Q: A tyrosine sits on a helix of the target, a DUF4168 domain-containing protein from Flavobacteriaceae, between a glutamate and an arginine on neighbouring turns. How does the starting nanobody meet it?

Target: MKKLLVLNLCFLSLIPLKSIAQSEIETKAISGAKLICNCTKTSLSKNSIDVVKLAEIYKSYNTNKKLLSKYNSDVQKINNKINLNYSTIESDIYACRSQFTQKYKSYLKNREFLSRIETIINNNPYTAGPKLIKTLAN

Starting binder: QGQLVESGGGLVQPGGSLRLSCADAGDNFSSKILAWYRQAPGKERELVARIFSSGKIEYADFVKGRFTISRDNAKSTLYLQMNSLKPEDTAMYYCARPDSLFSLEEYWGQGTRVTVSA

Backbone model:
């Protein structure tokens, strides 16, 4: 991810104690985001969503939108599968949220933790891709 | 964004019944996951019941068939029918919904108070 390569932040010039505390929050946020994203990917795959093609479409949208036209059929196919299996997908993804909330309960009021997770989730093809599919299928 | 407005709380005797309502002024009510939470003094907010857009329902274990969640999409209103109320059901009751299926944030109204005492 290009945002993870922004190493020119004055973050490295901070005092060691503050860097250690920020490193812990960052580590926990990455772990929490992985839990949500992996659980979501598994849920989509279990419900017959082509997660490989979903990730390709997501990548094309964010890097070269001209390539999206070659995925028109795939977009419709994925959208149809999401609609067909919506209730099961909805239930499974809410279970992912519950698992996350229980495991990271002590971090849920930390704004930096939540902000970092939202950034990762909004840039992950499995958590951000289904909404994109719905938009593209219109 | 619409606001959630709870009503129907009050004082009731043990064994009594109350029906809570939650009006949602927001768009697309029928496509939303909706839930009731409660918070007793000094305790954490806890799930009471959830209803999915499909109509699937989940209840917390302590409900044990005493409460029924339902929705009326035509009126954009969520309900909680509470029967066989016990003193331990005394709490502030909130309706809630997530912003989206993948959002970690939920928002809720100001709540309606339920007090169960003789």
């Amino acid at each position: 991810m290009k945002k993870l390569l922004v190493l020119n932040l004055c973050f490295l010039s901070l005092i060691p104690l503050k860097s250690i505390a920020q490193s812990e929050i960052e580590t926990k946020a990455i772990s929490g985001a992985k839990l949500i994203c992996n659980c979501t990917k598994t849920s989509l795959s279990k419900n017959s969503i082509d997660v490989v093609k979903l990730a390709e479409i997501y990548k094309s949208y964010n890097t070269n939108k001209k390539l999206l036209s070659k995925y028109n059929s795939d977009v419709q196919k994925i959208n149809n599968k999401i609609n067909l299996n919506y209730s099961t997908i909805e239930s499974d993804i809410y279970a992912c949220r519950s698992q996350f909330t229980q495991k990271y309960k002590s971090y849920l009021k930390n704004r930096e933790f939540l902000s970092r997770i939202e950034t990762i989730i909004n840039n992950n093809p499995y958590t951000a891709g289904p909404k994109l599919i719905k938009t593209l299928a219109n | 964004q619409g606001q959630l407005v709870e009503s129907g709380g009050g004082l009731v005797q043990p064994g009594g019944s109350l029906r809570l309502s939650c009006a949602d002024a927001g768009d697309n009510f029928s496509s939303k996951i909706l839930a009731w939470y409660r918070q007793a003094p000094g305790k954490e907010r806890e799930l009471v019941a959830r209803i999915f857009s499909s109509g699937k329902i989940e209840y917390a274990d302590f409900v044990k068939g005493r409460f029924t969640i339902s929705r009326d999409n035509a009126k954009s209103t969520l309900y909680l029918q509470m029967n066989s109320l016990k003193p331990e059901d005394t709490a502030m009751y909130y309706c809630a919904r997530p912003d989206s299926l993948f959002s970690l944030e939920e928002y809720w109204g100001q709540g309606t108070r339920v007090t169960v005492s003789a």

A: That is target Y94, flanked by E90 and R97. Binder I33, R50, F52 and P98 gather around it, while CDR3 extends onto hydrophobic target residues, including I36, I93 and F100. These structures and all the binding effects, however believable, are computed rather than measured.

Q: Call the best binder so far the reference. Does swapping its residues with S100→P + S103→D + E106→D enhance binding?

A: No, predicted binding falls. In the reference, S100 grazes target R97, the S103 backbone hydrogen-bonds to it, and E106 forms a salt bridge with it while hydrogen-bonding to target Y94. The variant has no reliable pose, and the loss cannot be assigned to one of these CDR3 swaps.

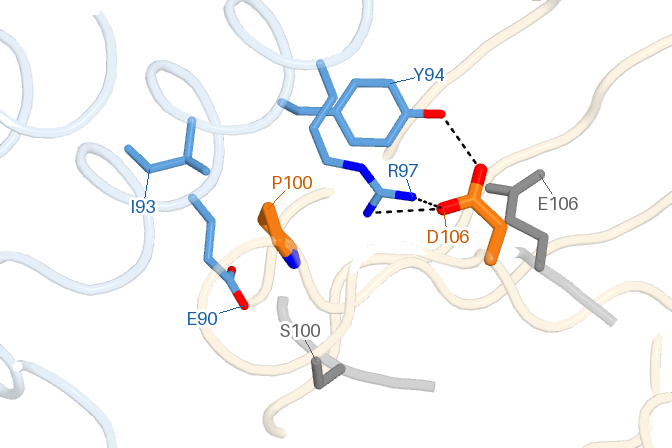
Binder E106→D and S100→P near target E90, I93, Y94 and R97, with old side chains gray, new ones orange and target residues blue. These views use one predicted model apiece and draw its polar contacts as dashes; only those that persist from model to model count as bonds in the text.

Q: Is the F52→R variant a stronger binder than the reference, or a weaker one?

A: A weaker one, by prediction. F52 in CDR2 rests against target E90, S91 and Y94. Arginine might seem a partner for the glutamate, but the variant cannot be placed confidently; the ring's packing is probably worth more.

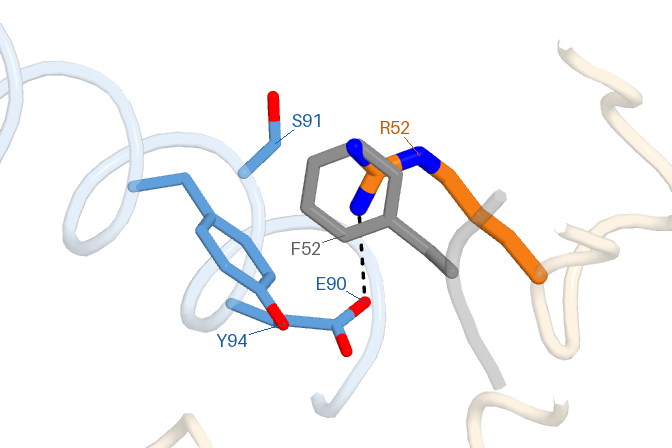
Binder F52→R beside target E90, S91 and Y94.

Q: Will I33→W + R50→W + E106→I let the binder engage more strongly?

A: No, less strongly, as modelled. The original residues all touch target Y94, and E106 pairs with target R97. The new pose is uncertain, though tryptophans could crowd the tyrosine and isoleucine cannot form a salt bridge.

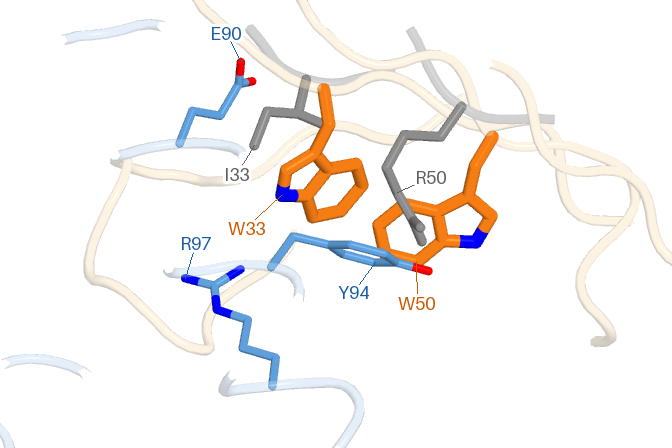
Binder I33→W and R50→W near target E90, Y94 and R97.

Q: Does R50→M alone enhance binding?

A: No, it is predicted to reduce it. R50 in CDR2 lies against target Y94, and methionine yields no dependable pose. Arginine's flat, charged end may suit an aromatic neighbour better than a hydrophobic replacement does.

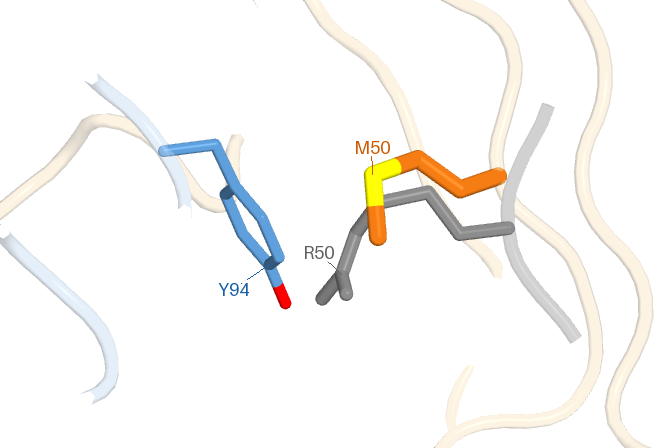
Binder R50→M beside target Y94.

Q: Which describes F102→L, stronger or weaker?

A: Far stronger in the prediction, and it becomes the reference. F102 in CDR3 contacts target T40, I93, T127 and P130; leucine settles among I93, I121 and T127, probably fitting that largely hydrophobic patch better. Elsewhere, binder S53 gains hydrogen bonding to target Y86, and S54 to target E90, while binder E106 loses its bond to target Y94.

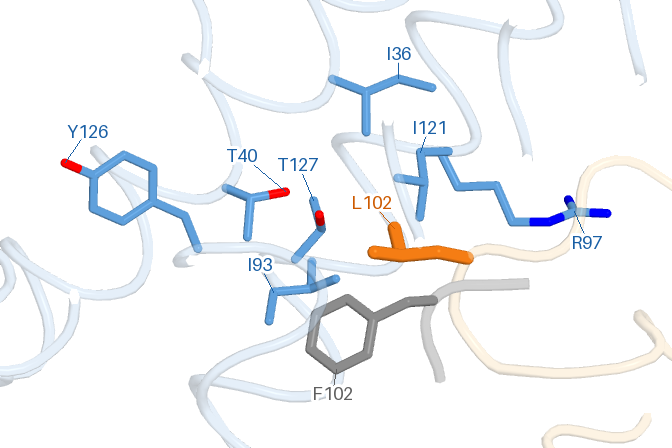
Binder F102→L among target I36, T40, I93, R97, I121, Y126 and T127.

Q: Will S53→A + L101→I + L102→F engage the target more strongly?

A: No, computed binding is far weaker. In the reference, S53 hydrogen-bonds to target Y86 and E90, L101 touches target I93 and Y94, and L102 occupies its patch. No trustworthy pose emerges. Restoring phenylalanine is a likely contributor, given the previous step.

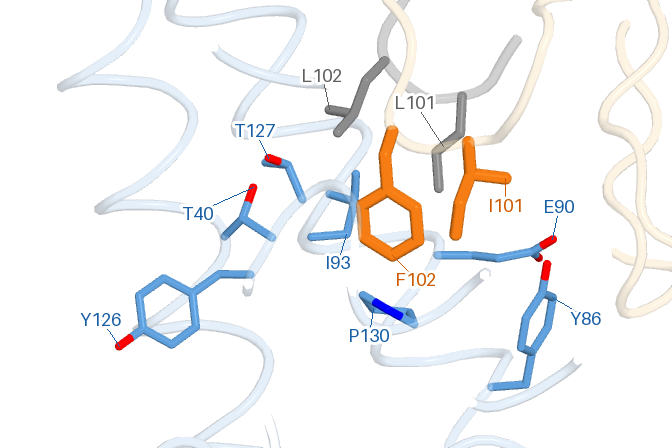
Binder L102→F and L101→I near target T40, Y86, E90, I93, Y126, T127 and P130.

Q: Does S53→A + S103→G improve binding?

A: No, predicted binding drops sharply. Alanine lacks the hydroxyl that bonds to target Y86 and E90, and glycine may loosen the backbone that holds target R97. The pose is unresolved, so both explanations are tentative.

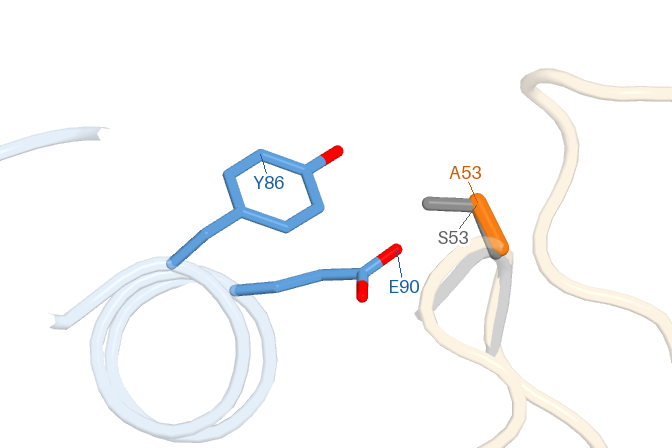
Binder S53→A, laid onto the earlier design's pose, beside target Y86 and E90.

Q: Is S53→A + P98→L + L102→Y stronger or weaker?

A: Stronger, as modelled, and all three swaps carry forward. In CDR3, L98 presses against target Y94 and R97, which proline only brushed. Y102 keeps leucine's contacts, adds target I36 and hydrogen-bonds to target T40. A53 retains only the backbone bond to target E90, and nearby binder residues lose contacts with target S87, E90 and S91. Better CDR3 packing may outweigh those losses, but no swap is isolated.

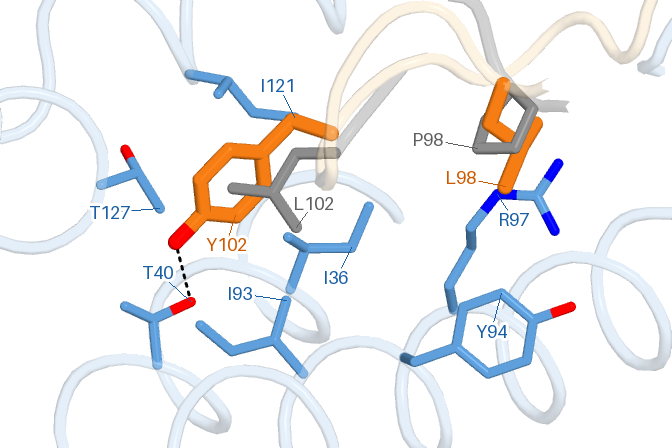
Binder L102→Y and P98→L among target I36, T40, I93, Y94, R97, I121 and T127.

Q: Will L101→P + Y102→L give a stronger hold?

A: Yes, a stronger one is predicted, making this the reference. P101 touches target E90, I93 and Y94 as leucine did, and may stiffen the loop. L102 keeps target I36, I93 and T127 but gives up I121 and the T40 bond. Binder S54 regains a hydrogen bond to target S87, and K56 now leans on target S91. Either swap could be responsible.

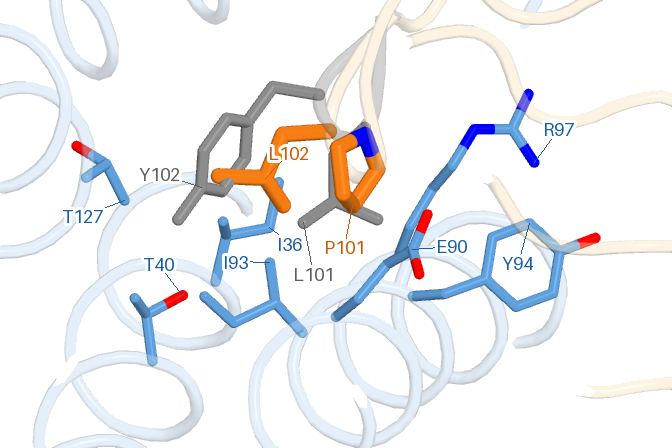
Binder Y102→L and L101→P among target I36, T40, E90, I93, Y94, R97 and T127.

Q: Does S54→T + S103→G enhance binding?

A: No, it greatly reduces predicted binding. T54 keeps serine's packing and its bonding to target E90 but loses the hydrogen bond to target S87. G103 preserves the backbone bond to target R97. Such small contact changes hardly explain the drop; glycine's flexibility may contribute.

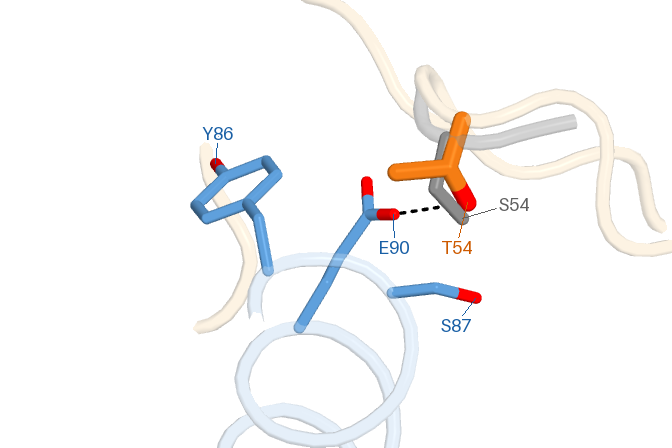
Binder S54→T beside target Y86, S87 and E90.

Q: Does F52→Y + S54→D + L98→F make a stronger binder or a weaker one?

A: A much weaker one is expected. F52 and L98 both contact target Y94, while S54 hydrogen-bonds to target S87 and E90. The variant's placement is uncertain, but aspartate could repel that glutamate, and the larger side chains might crowd the tyrosine.

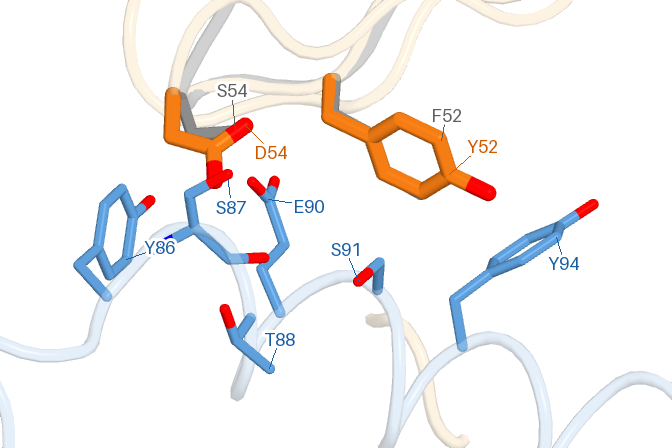
Binder S54→D and F52→Y, laid onto the earlier design's pose, near target Y86, S87, T88, E90, S91 and Y94.

Q: Will A53→D + S103→A engage more strongly?

A: No, less strongly, by prediction. D53 gains packing and a hydrogen bond with target Y86, but loses alanine's backbone bond to target E90 and puts a negative charge beside it. A103 still bonds to target R97 through its backbone, so repulsion is a plausible, unproven cause.

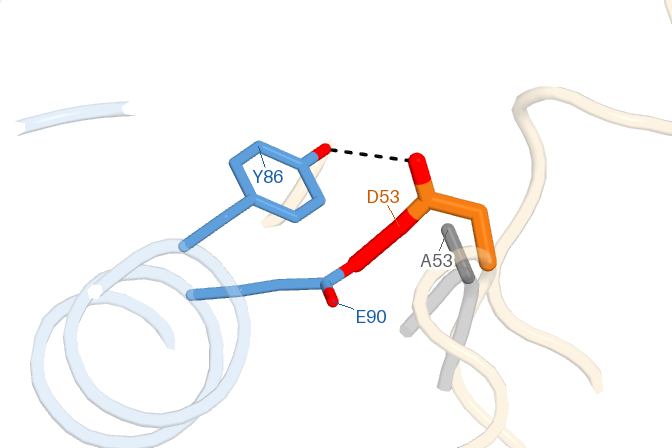
Binder A53→D beside target Y86 and E90.

Q: Does F52→Q + K56→L + L104→F strengthen binding?

A: No, modelled binding falls steeply. Q52 still meets target E90 and Y94, but L56 loses lysine's hydrogen bond to target S91. F104 keeps target F100 and I117 while trading L114 and E118 for I36, R97 and I121. Binder L98 also loses target Y94, and L102 loses target I36, suggesting that the combination disturbs CDR3.

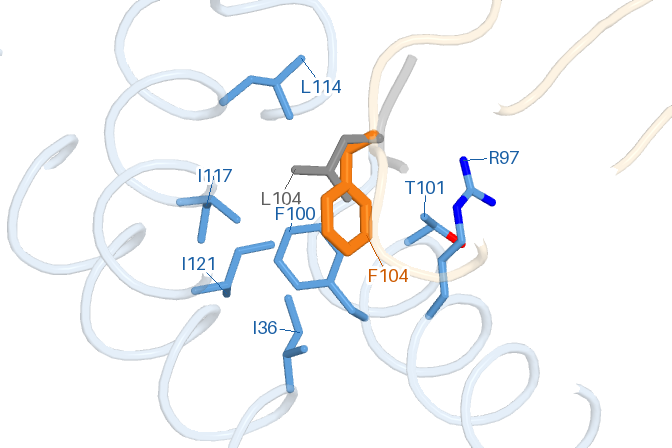
Binder L104→F among target I36, R97, F100, T101, L114, I117 and I121.

Q: Is L104→N alone stronger or weaker?

A: Far weaker, as computed. L104 nestles against target F100, L114, I117 and E118, whereas asparagine only skims the area. The two are similar in size, so this part of the target probably needs a nonpolar partner.

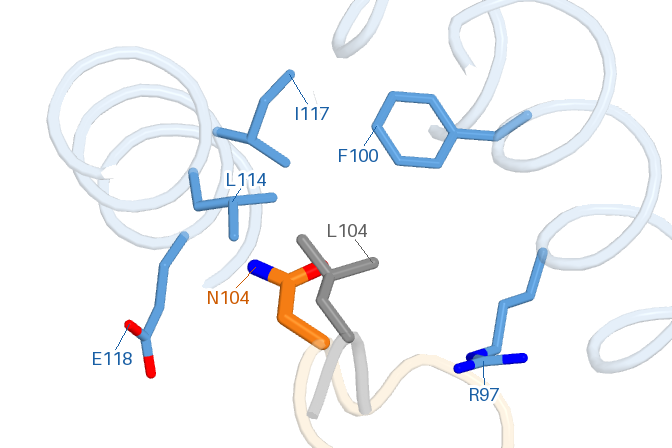
Binder L104→N among target R97, F100, L114, I117 and E118.

Q: Will I33→V + L102→N + L104→N tighten the interaction?

A: No, it is predicted to be much looser. I33 in CDR1 has only glancing contact with target E90 and Y94, but both leucines cover hydrophobic patches. No convincing pose results, and L104→N alone already gives a large loss.

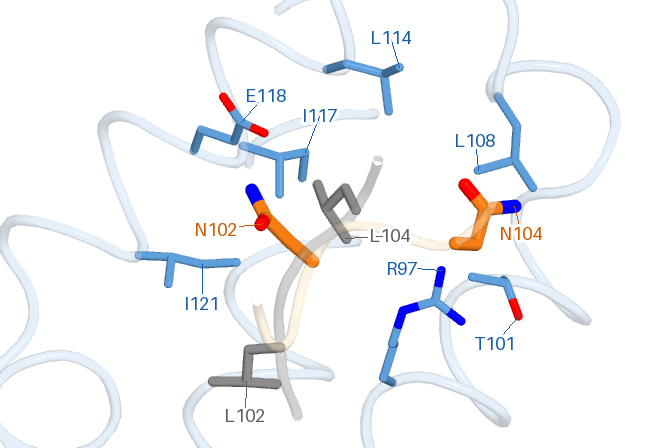
Binder L102→N and L104→N, laid onto the earlier design's pose, near target R97, T101, L108, L114, I117, E118 and I121.

Q: Does L102→N by itself enhance binding?

A: No, it lowers predicted binding. Asparagine keeps target I93 and hydrogen-bonds to the backbone of target T127, but loses leucine's packing against I36 and T127. Binder K56 also loses its bond to target S91. The new polar contact apparently cannot repay the lost packing.

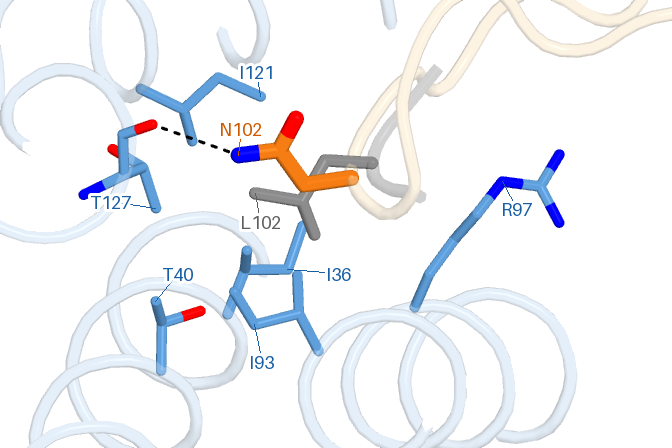
Binder L102→N among target I36, T40, I93, R97, I121 and T127.

Q: Which describes L98→P + S100→D, stronger or weaker?

A: Much weaker, according to the prediction. L98 lies against target Y94 and R97, while binder S100 makes no consistent contact. The variant has no reliable pose. Proline probably surrenders leucine's packing, though the aspartate may share the blame.

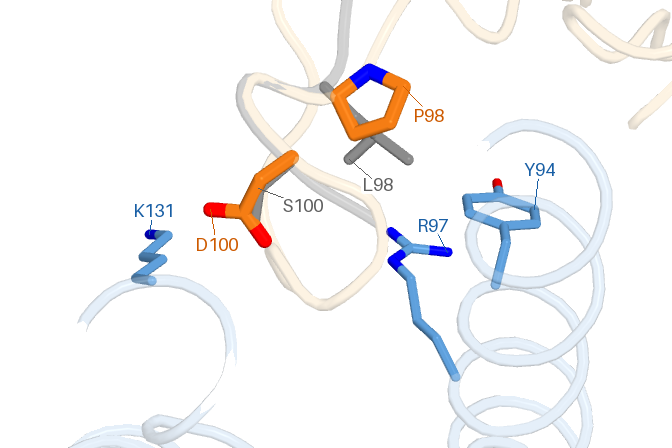
Binder L98→P and S100→D near target Y94, R97 and K131.

Q: Which design ranks highest overall?

A: The one carrying S53→A + P98→L + L101→P + F102→L. It has a confidently modelled interface and is predicted to bind far better than the start.

Its sequence: QGQLVESGGGLVQPGGSLRLSCADAGDNFSSKILAWYRQAPGKERELVARIFASGKIEYADFVKGRFTISRDNAKSTLYLQMNSLKPEDTAMYYCARLDSPLSLEEYWGQGTRVTVSA

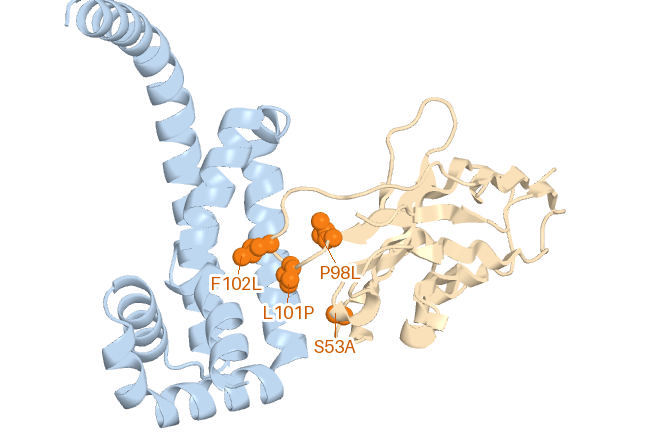
The whole final complex, with the target pale blue, the binder pale orange and side chains that differ from the start as orange spheres.

Q: What does this target want from a binder?

A: The predictions favor leucines in CDR3: L102 against target I36, I93 and T127, and L104 against target F100, L114 and I117. Asparagine fares worse at either position, especially 104, as does phenylalanine at 102.

Around target Y94, they favor binder R50 and aromatic F52, along with nonpolar L98 and P101, although the last two are supported only by combined swaps. The polar contacts come from small binder residues A53 and S54 at target E90, from K56 at target S91, and from the S103 backbone at target R97. Combined swaps also suggest avoiding negative charge at binder positions 53 and 54, glycine at 103, and bulkier rings around the target's tyrosine.